Side-chain changes in an antibody Fv modelled against homoserine dehydrogenase

The Fv covered a largely helical surface of homoserine dehydrogenase from Pseudomonadota, where acidic and basic side chains lay among leucines, next to an acidic loop. All structures and effects on binding described here were computed, and none was measured.

Target sequence: MTVVKSVSIADIAIVGLGDVGTRFLEEMLRLKDRGIRIVSVAETEDTPGRRLAAEQGIPLKTLDEIVAKGHTVDVIFDLTGSLSLRRMLREKMIETGNRHTIIAPETMARLLWAVVTDEVLDDAGHVRGY

Starting Fv: VH: QVQLVQSGAEVKKPGASVKVSCKASGYIFTDYAINWVRQATGQGLEWMGWIKPKNGKTGYAQKFQGRVTMTRNTSISTAYMELSSLRSEDTAVYYCARTLFPTRVDAFAYWGQGTTVTVSS VL: QSVLTQPPSVSAAPGQKVTISCSGSSSELVRARISWYQQLPGTAPKLLIYDNNHRASGIPDRFSGSKSGTSATLGITGLQTGDEADYYCGTYLPRGKKENVFGGGTKLTVL

Predicted starting complex, target first:
Amino acid sequence: MTVVKSVSIADIAIVGLGDVGTRFLEEMLRLKDRGIRIVSVAETEDTPGRRLAAEQGIPLKTLDEIVAKGHTVDVIFDLTGSLSLRRMLREKMIETGNRHTIIAPETMARLLWAVVTDEVLDDAGHVRGY
Amino acid sequence: QVQLVQSGAEVKKPGASVKVSCKASGYIFTDYAINWVRQATGQGLEWMGWIKPKNGKTGYAQKFQGRVTMTRNTSISTAYMELSSLRSEDTAVYYCARTLFPTRVDAFAYWGQGTTVTVSS
Amino acid sequence: QSVLTQPPSVSAAPGQKVTISCSGSSSELVRARISWYQQLPGTAPKLLIYDNNHRASGIPDRFSGSKSGTSATLGITGLQTGDEADYYCGTYLPRGKKENVFGGGTKLTVL
Repeated sequence: MTVVKSVSIADIAIVGLGDVGTRFLEEMLRLKDRGIRIVSVAETEDTPGRRLAAEQGIPLKTLDEIVAKGHTVDVIFDLTGSLSLRRMLREKMIETGNRHTIIAPETMARLLWAVVTDEVLDDAGHVRGY
Repeated sequence: QVQLVQSGAEVKKPGASVKVSCKASGYIFTDYAINWVRQATGQGLEWMGWIKPKNGKTGYAQKFQGRVTMTRNTSISTAYMELSSLRSEDTAVYYCARTLFPTRVDAFAYWGQGTTVTVSS
Repeated sequence: QSVLTQPPSVSAAPGQKVTISCSGSSSELVRARISWYQQLPGTAPKLLIYDNNHRASGIPDRFSGSKSGTSATLGITGLQTGDEADYYCGTYLPRGKKENVFGGGTKLTVL
């Protein structure tokens, strides 16, 4: 008898669970059936998104822990709006030699949002960039 | 355990106002929107609007624009709905309801017990 | 004109399956996320289904939801006398008026 593991098309991590990140988390949870798996989240404040992730059994991890997973994370969504955090993530990826994981900026999350919902994702006042 | 407890029944005359309260417990009040829904006897559910307790932002059904005001007091985890210029057609049970997800304004997972408002002369 | 139309009543015998439809003509409904509510006599509504086909916590699997185009369906199998209630569909429409709307409700009678 063979136990078949469900096939994931993308393993993602979400860094930042403020207003934007929380809404993005809610939408990505809908896509579990389509092979999207949220393997970890990072958030330093006790936000609604951090509490939702805990309810869903999604591991809360530090940036170092997320980056150390290497090839097991396909996309890191950086939804913090922090240019210094974006640079730190990039530096950590170089230091670890990870050529697999993509760091996706908030713009990419907003594009995906536009595909999956009719709602416009509210601007939380983040500075665009990476 | 999430719980929404509403204020008691009201009897009002036409032209008056009514303010119904909804006290929340068992969760962080500012995390989730509160919706207000009414139901006249033998009739369907009618959505009135939502309030987001974190910032007090509201969205009202067009039918109630100008007559409804939704507020909250975050220090006591209580939402309020006030309906003015009451008419006999406003006789209904008024419910508060909390959304299932923090950022959404739909999917009403938790409901108060309802508050009967009777408008009669 | 109502955005969401439900049959006013449906009936079936205990143990049978029943379906309740919820539909409209607006193209906005193609991407709508439909919720279903049960309202037992004298009580507040109870969420059964959200996002078209996800069961709310504690709802038995004999309740199911589906959606095709602008038409959504609530299915109840193994019908019990305790299922006799009013059933409402609802959704949030993010364009235009930006309002939550409910269907007119369906009275389920278990004979």

Binder residues carry the prefix HC (heavy chain) or LC (light chain), and unprefixed residues belong to the target. Numbering is sequential along each chain. Each mutant was compared with the parent sequence, meaning the best design up to that point.

Combining HC P102D and HC T103I in CDR-H3 was predicted to be severely damaging. The proline had rested on P48, while the threonine lay against T22, R23 and E26 and hydrogen-bonded to E26. The mutant could not be placed reliably, perhaps because it removed a bonding hydroxyl and added negative charge near E26.

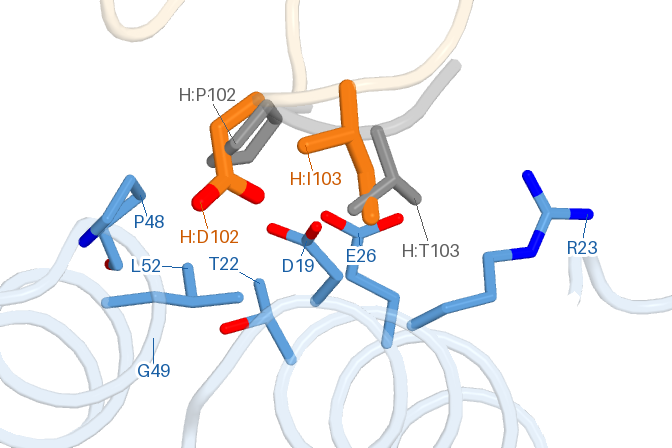
HC P102D and HC T103I overlaid on the parent pose, with old side chains in gray, new ones in orange and target residues, including T22, E26 and P48, in blue. These views use one predicted model apiece and draw its polar contacts as dashes; a bond that most other predictions lack is treated as absent in the text.

HC F101M, in the same loop, was predicted to boost binding and became the parent sequence. Methionine touched E26 and L52, as phenylalanine had. Its flexibility may have helped the loop settle, since HC P102 now reached both residues too. LC H54 gained a hydrogen bond to the R30 backbone, although salt bridges to D19 and R30 were lost.

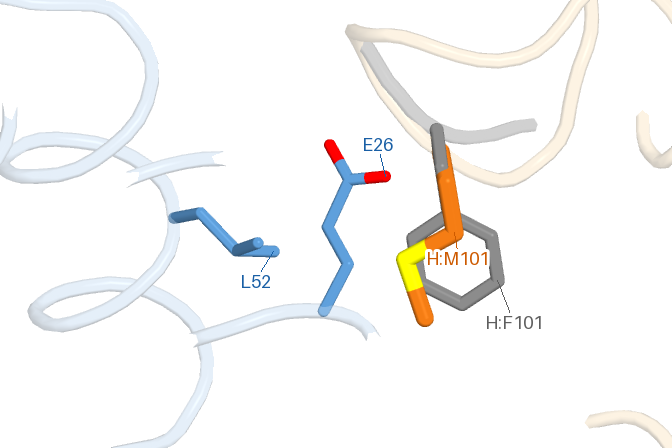
HC F101M beside target E26 and L52.

For HC I28L with HC D31A, in CDR-H1, the predicted effect was strongly negative. Isoleucine had leaned on R51, and aspartate had touched P48 and paired with R51. No dependable pose emerged. Alanine cannot form that salt bridge, but the reshaped neighbour may also have contributed.

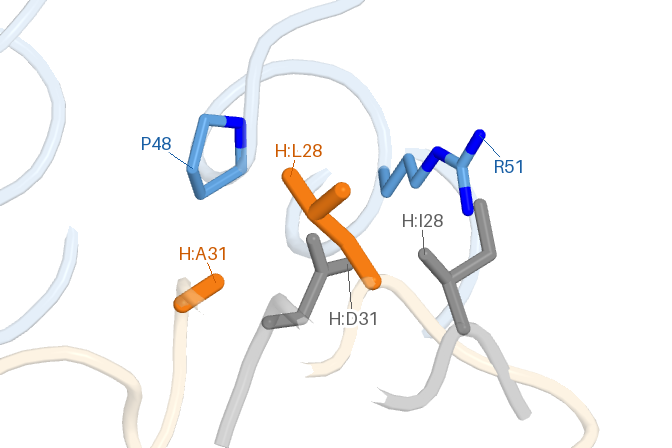
HC I28L and HC D31A with target P48 and R51.

LC D51E in CDR-L2 and LC K98S in CDR-L3 were together predicted to diminish binding. The longer acid formed a salt bridge with R30, while neither residue at LC 98 held a steady target contact. Hydrogen bonds from LC R33 and LC R95 to the backbones of V116 and D118 disappeared, possibly outweighing the gain.

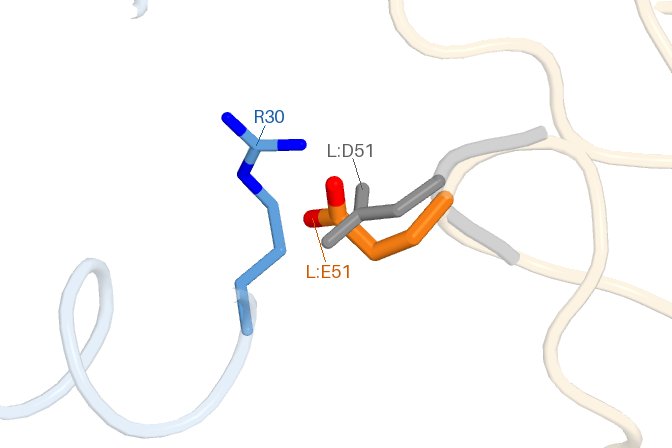
LC D51E next to target R30.

The mutant carrying LC R33K in CDR-L1 and LC H54M in CDR-L2 was predicted to bind far more weakly. Arginine had bridged to E27 and bonded to the V116 backbone, and histidine had bonded to the R30 backbone. The pose became uncertain, plausibly because lysine has less reach and methionine lacks a side-chain hydrogen-bond donor.

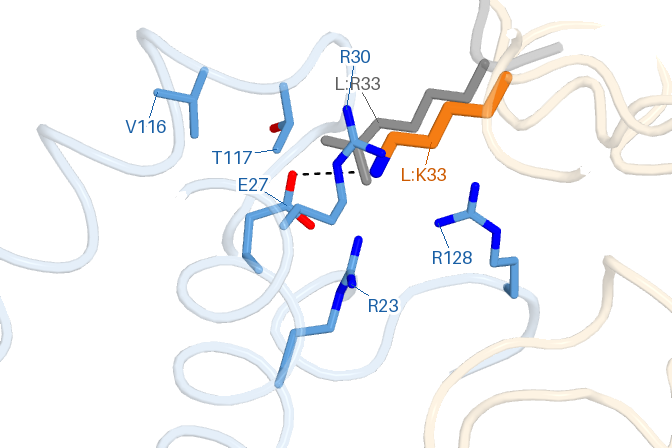
LC R33K among target R23, E27, R30 and V116.

HC T103P, paired with LC P94L in CDR-L3, had a strongly negative predicted effect. The threonine had hydrogen-bonded to R23 and E26, and the light-chain proline had touched E119. No reliable complex was obtained. Proline at HC 103 has neither a hydroxyl nor a backbone NH, which could have broken the hold on E26.

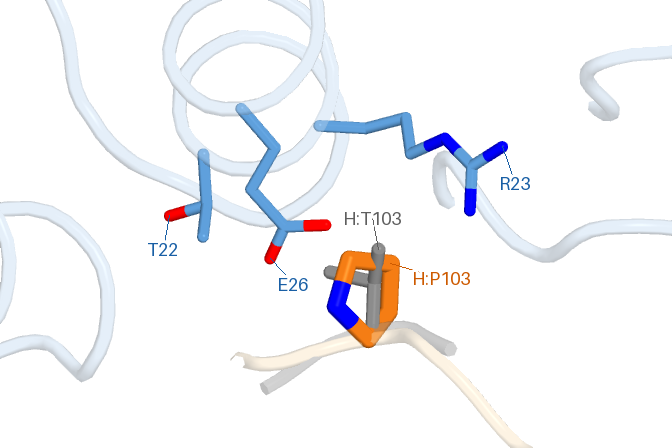
HC T103P overlaid on the parent pose near target T22, R23 and E26.

HC P102L with LC D51A was predicted to be damaging. Leucine kept the proline's contacts with P48 and L52 and bonded to E26 through its backbone, but alanine only grazed R30. The Fv shifted, HC M101 left L52, and LC R31 lost its bond to T117. New salt bridges from HC R104 apparently did not compensate.

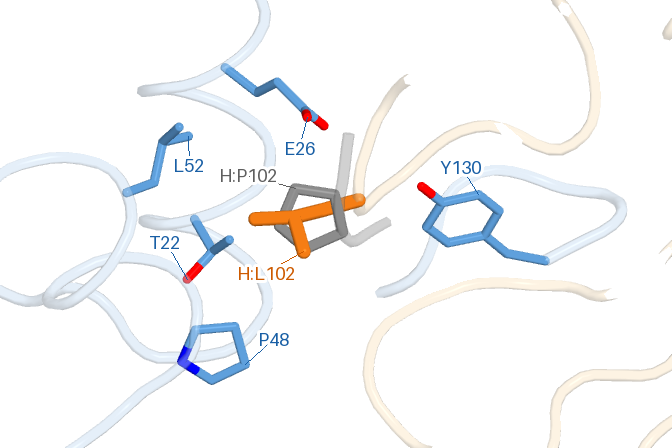
HC P102L with target T22, E26, P48 and L52.

HC Y32R in CDR-H1, together with LC R33W, was predicted to be advantageous, and both changes entered the parent sequence. The new arginine formed a salt bridge with E55, which tyrosine had scarcely reached. Tryptophan gave up the E27 salt bridge but kept contact with R30 and the V116 backbone, and it removed a positive charge from beside R23 and R30. Either change could have supplied the benefit.

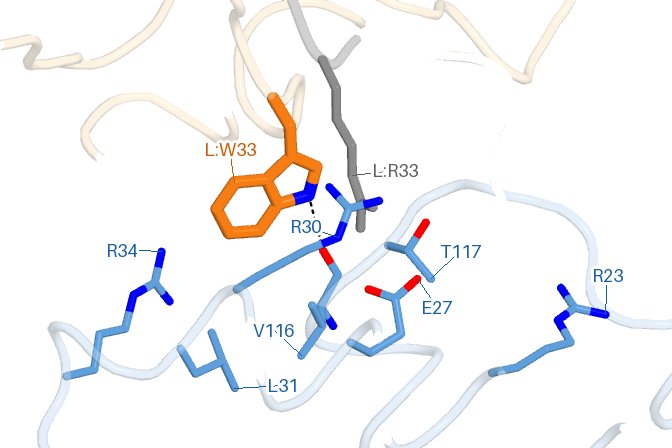
LC R33W among target R23, E27, R30 and V116.

The predicted effect of LC W33R with LC N53T, in CDR-L2, was negative. Arginine recovered the E27 salt bridge but again sat near the like charge of R30. Threonine lost the hydrogen bond that asparagine had made to D33, so both changes carried a plausible cost.

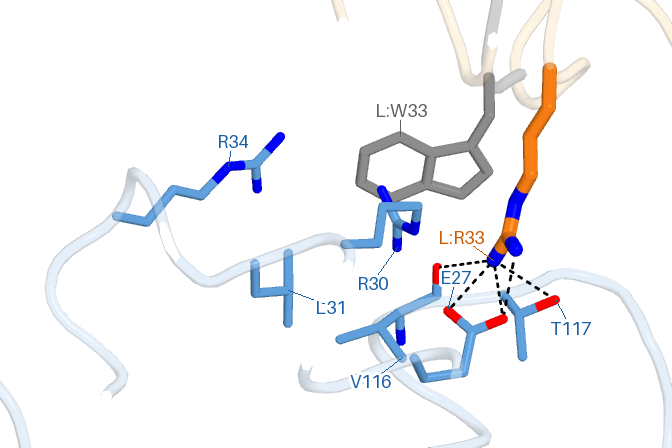
LC W33R with target E27, R30, V116 and T117.

Introducing HC I28D and LC W33E was predicted to diminish binding sharply. The acids retained contact with R51 and R30, respectively, and added salt bridges to them. Elsewhere, HC T103 left T22 and HC R104 moved from E26 toward R128. These contacts did not readily explain so large a loss, and charge pairing alone was a poor guide.

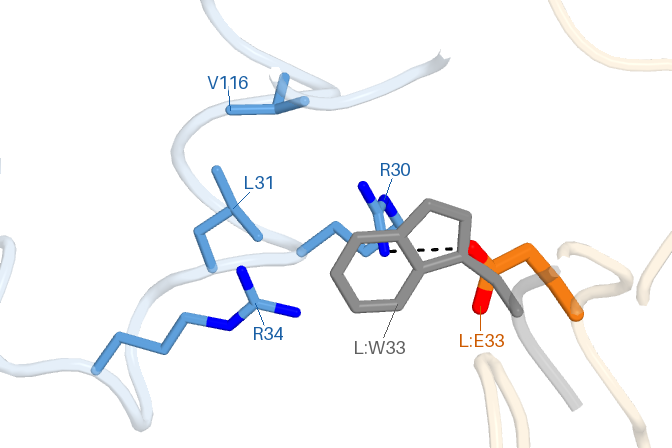
LC W33E near target R30, L31, R34 and V116.

LC W33R combined with LC H54R was predicted to be damaging. Arginine at LC 54 paired with D33 but lost the histidine's packing against R30 and K32. Arginine at LC 33 returned positive charge to the vicinity of R30, whose salt bridge with LC D51, present in the current parent sequence, was lost.

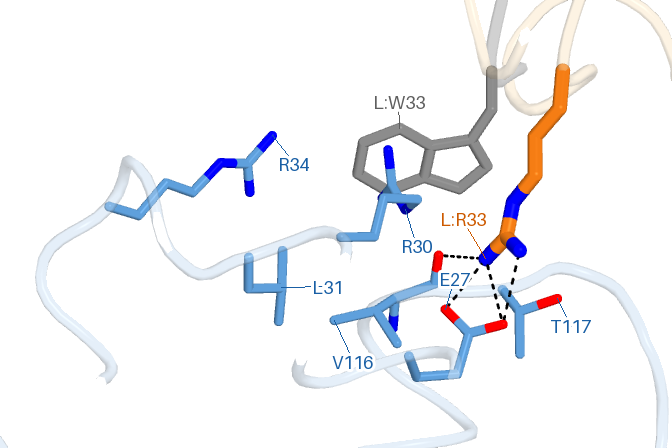
LC W33R beside target E27, R30 and V116.

HC R32E with HC T103D was predicted to be highly damaging. The original residues had bonded to E55 and E26, respectively, and the mutant had no trustworthy pose. Each change put an acid where a target glutamate had been engaged, making repulsion a likely cause.

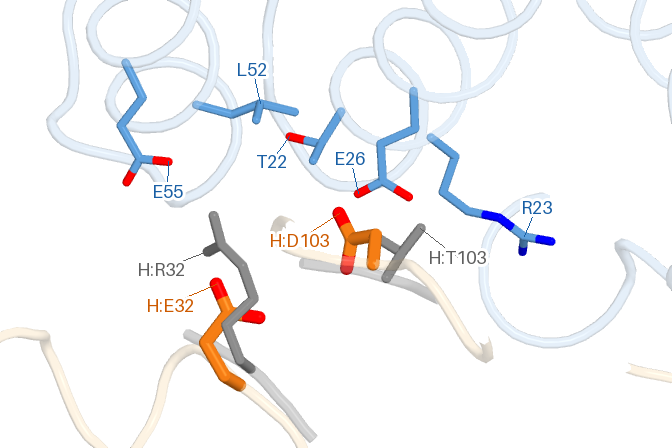
HC R32E and HC T103D overlaid on the parent pose near target T22, R23, E26 and E55.

Together, HC R32K and the CDR-L1 change LC R31Y were predicted to diminish binding. Lysine hardly reached E55, so conserving the charge did not conserve the salt bridge. Tyrosine still lay against D118 but lost the arginine's salt bridge there and its hydrogen bonds to the backbones of A114, V115 and T117. Arginine's long reach and multiple donors may have suited both sites.

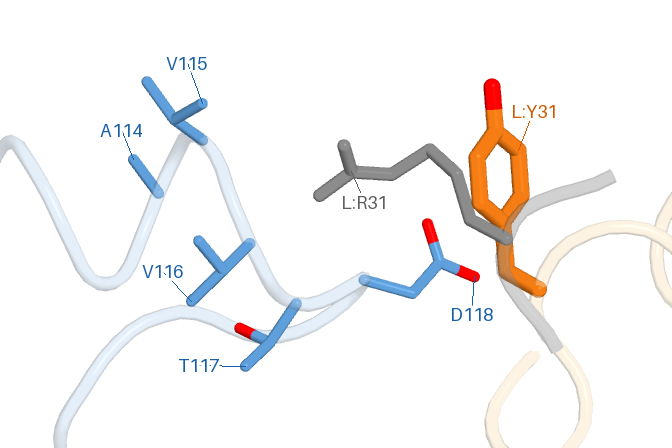
LC R31Y against target residues A114 to D118.

For LC W33R with LC H54K, the predicted effect was negative. Lysine paired with D33 and still touched R30, but gave up the histidine's contacts with L29 and K32. The LC D51 salt bridge was again lost. The recurring losses with LC W33R suggested that arginine was disfavored there, although it was never changed alone.

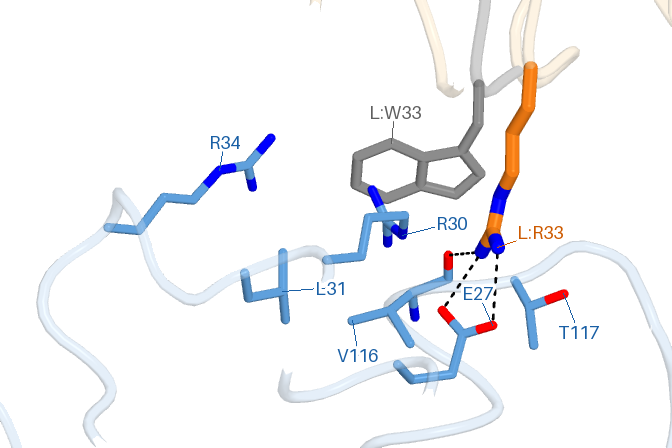
LC W33R amid target E27, R30, L31 and V116.

LC W33Q with LC D51W was predicted to be tolerated, with binding about unchanged, and the parent sequence was retained. Glutamine stayed against R30 without bonding to V116. Tryptophan at LC 51 exchanged the R30 salt bridge for packing that extended to L29, which may have offset the lost polar contacts.

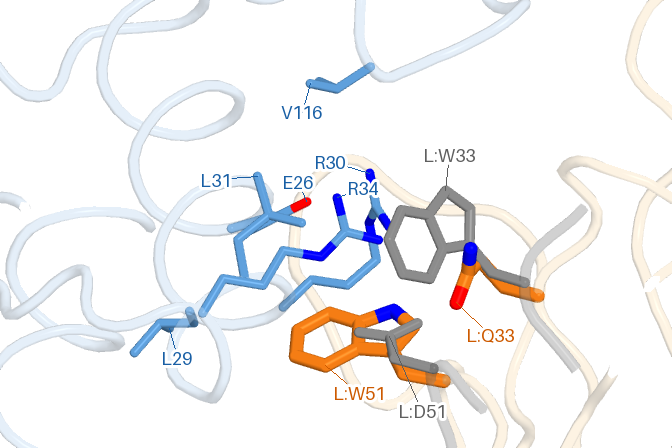
LC W33Q and LC D51W around target L29, R30 and V116.

HC P102S plus HC T103K was predicted to diminish binding greatly. Proline had nestled among T22, E26, P48 and L52, with threonine bonded to E26 beside it. The mutant could not be positioned with confidence. Serine may have loosened the loop, and lysine may have been too long or too close to R23.

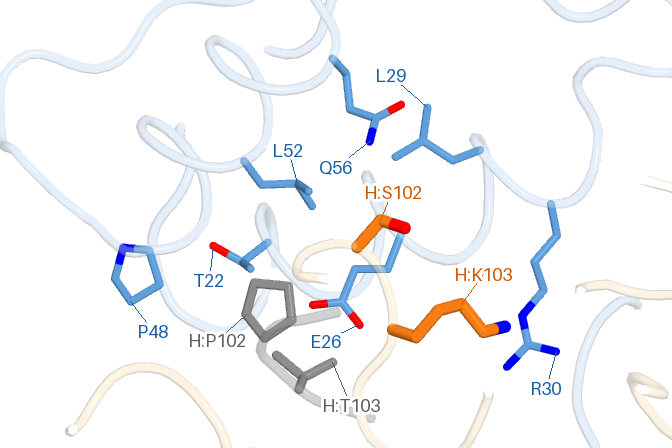
HC P102S and HC T103K overlaid on the parent pose near target T22, E26, P48 and L52.

HC M101F with LC H54Y had a positive predicted effect, and both changes were kept. Phenylalanine touched E26 and L52 just as methionine had. Tyrosine lost the histidine's bond to L29 but lay along R30, K32 and D33, hydrogen-bonding to their backbones and to the D33 side chain. Since methionine had earlier been preferred at HC 101, tyrosine was the likelier source of the gain, though it was not tested alone.

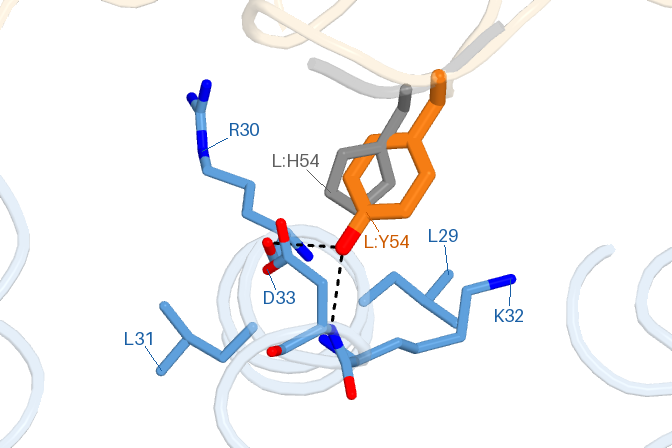
LC H54Y along target residues L29 to D33.

This mutant was the best design overall and was predicted to bind far better than the starting Fv, from which it differed by HC Y32R, LC R33W and LC H54Y.

Its sequence: VH: QVQLVQSGAEVKKPGASVKVSCKASGYIFTDRAINWVRQATGQGLEWMGWIKPKNGKTGYAQKFQGRVTMTRNTSISTAYMELSSLRSEDTAVYYCARTLFPTRVDAFAYWGQGTTVTVSS VL: QSVLTQPPSVSAAPGQKVTISCSGSSSELVRAWISWYQQLPGTAPKLLIYDNNYRASGIPDRFSGSKSGTSATLGITGLQTGDEADYYCGTYLPRGKKENVFGGGTKLTVL

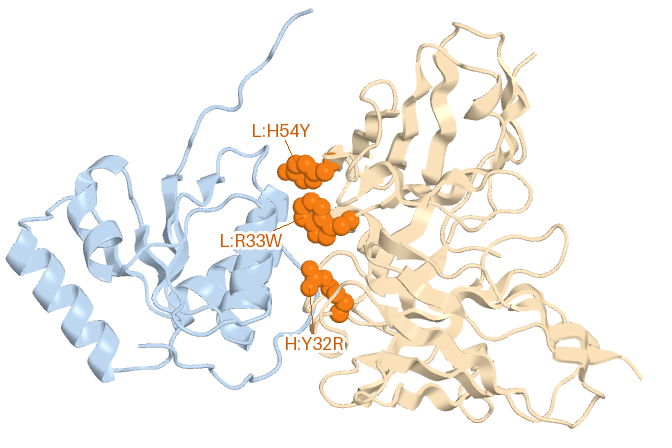
The whole final complex, with the target in pale blue, the binder in pale orange and side chains that differ from the start as orange spheres.

On the heavy chain, the predictions favored a hydrophobic residue at HC 101 against E26 and L52, proline at HC 102, and threonine at HC 103 bonded to E26. Beside this core, they favored isoleucine at HC 28 and aspartate at HC 31 against R51, with arginine at HC 32 reaching E55. On the light chain, they favored arginine at LC 31 for D118 and the nearby backbone, an uncharged residue such as tryptophan at LC 33 against R30, and asparagine at LC 53 and tyrosine at LC 54 toward D33. Aspartate suited LC 51, although tryptophan was tolerated there alongside LC W33Q.

Because most changes came in pairs, these preferences remain inferences. The predictions argued against replacing HC P102 or HC T103, placing acids opposite E26 or E55, putting either charge at LC 33, and trading close packing or backbone hydrogen bonds for an extra salt bridge.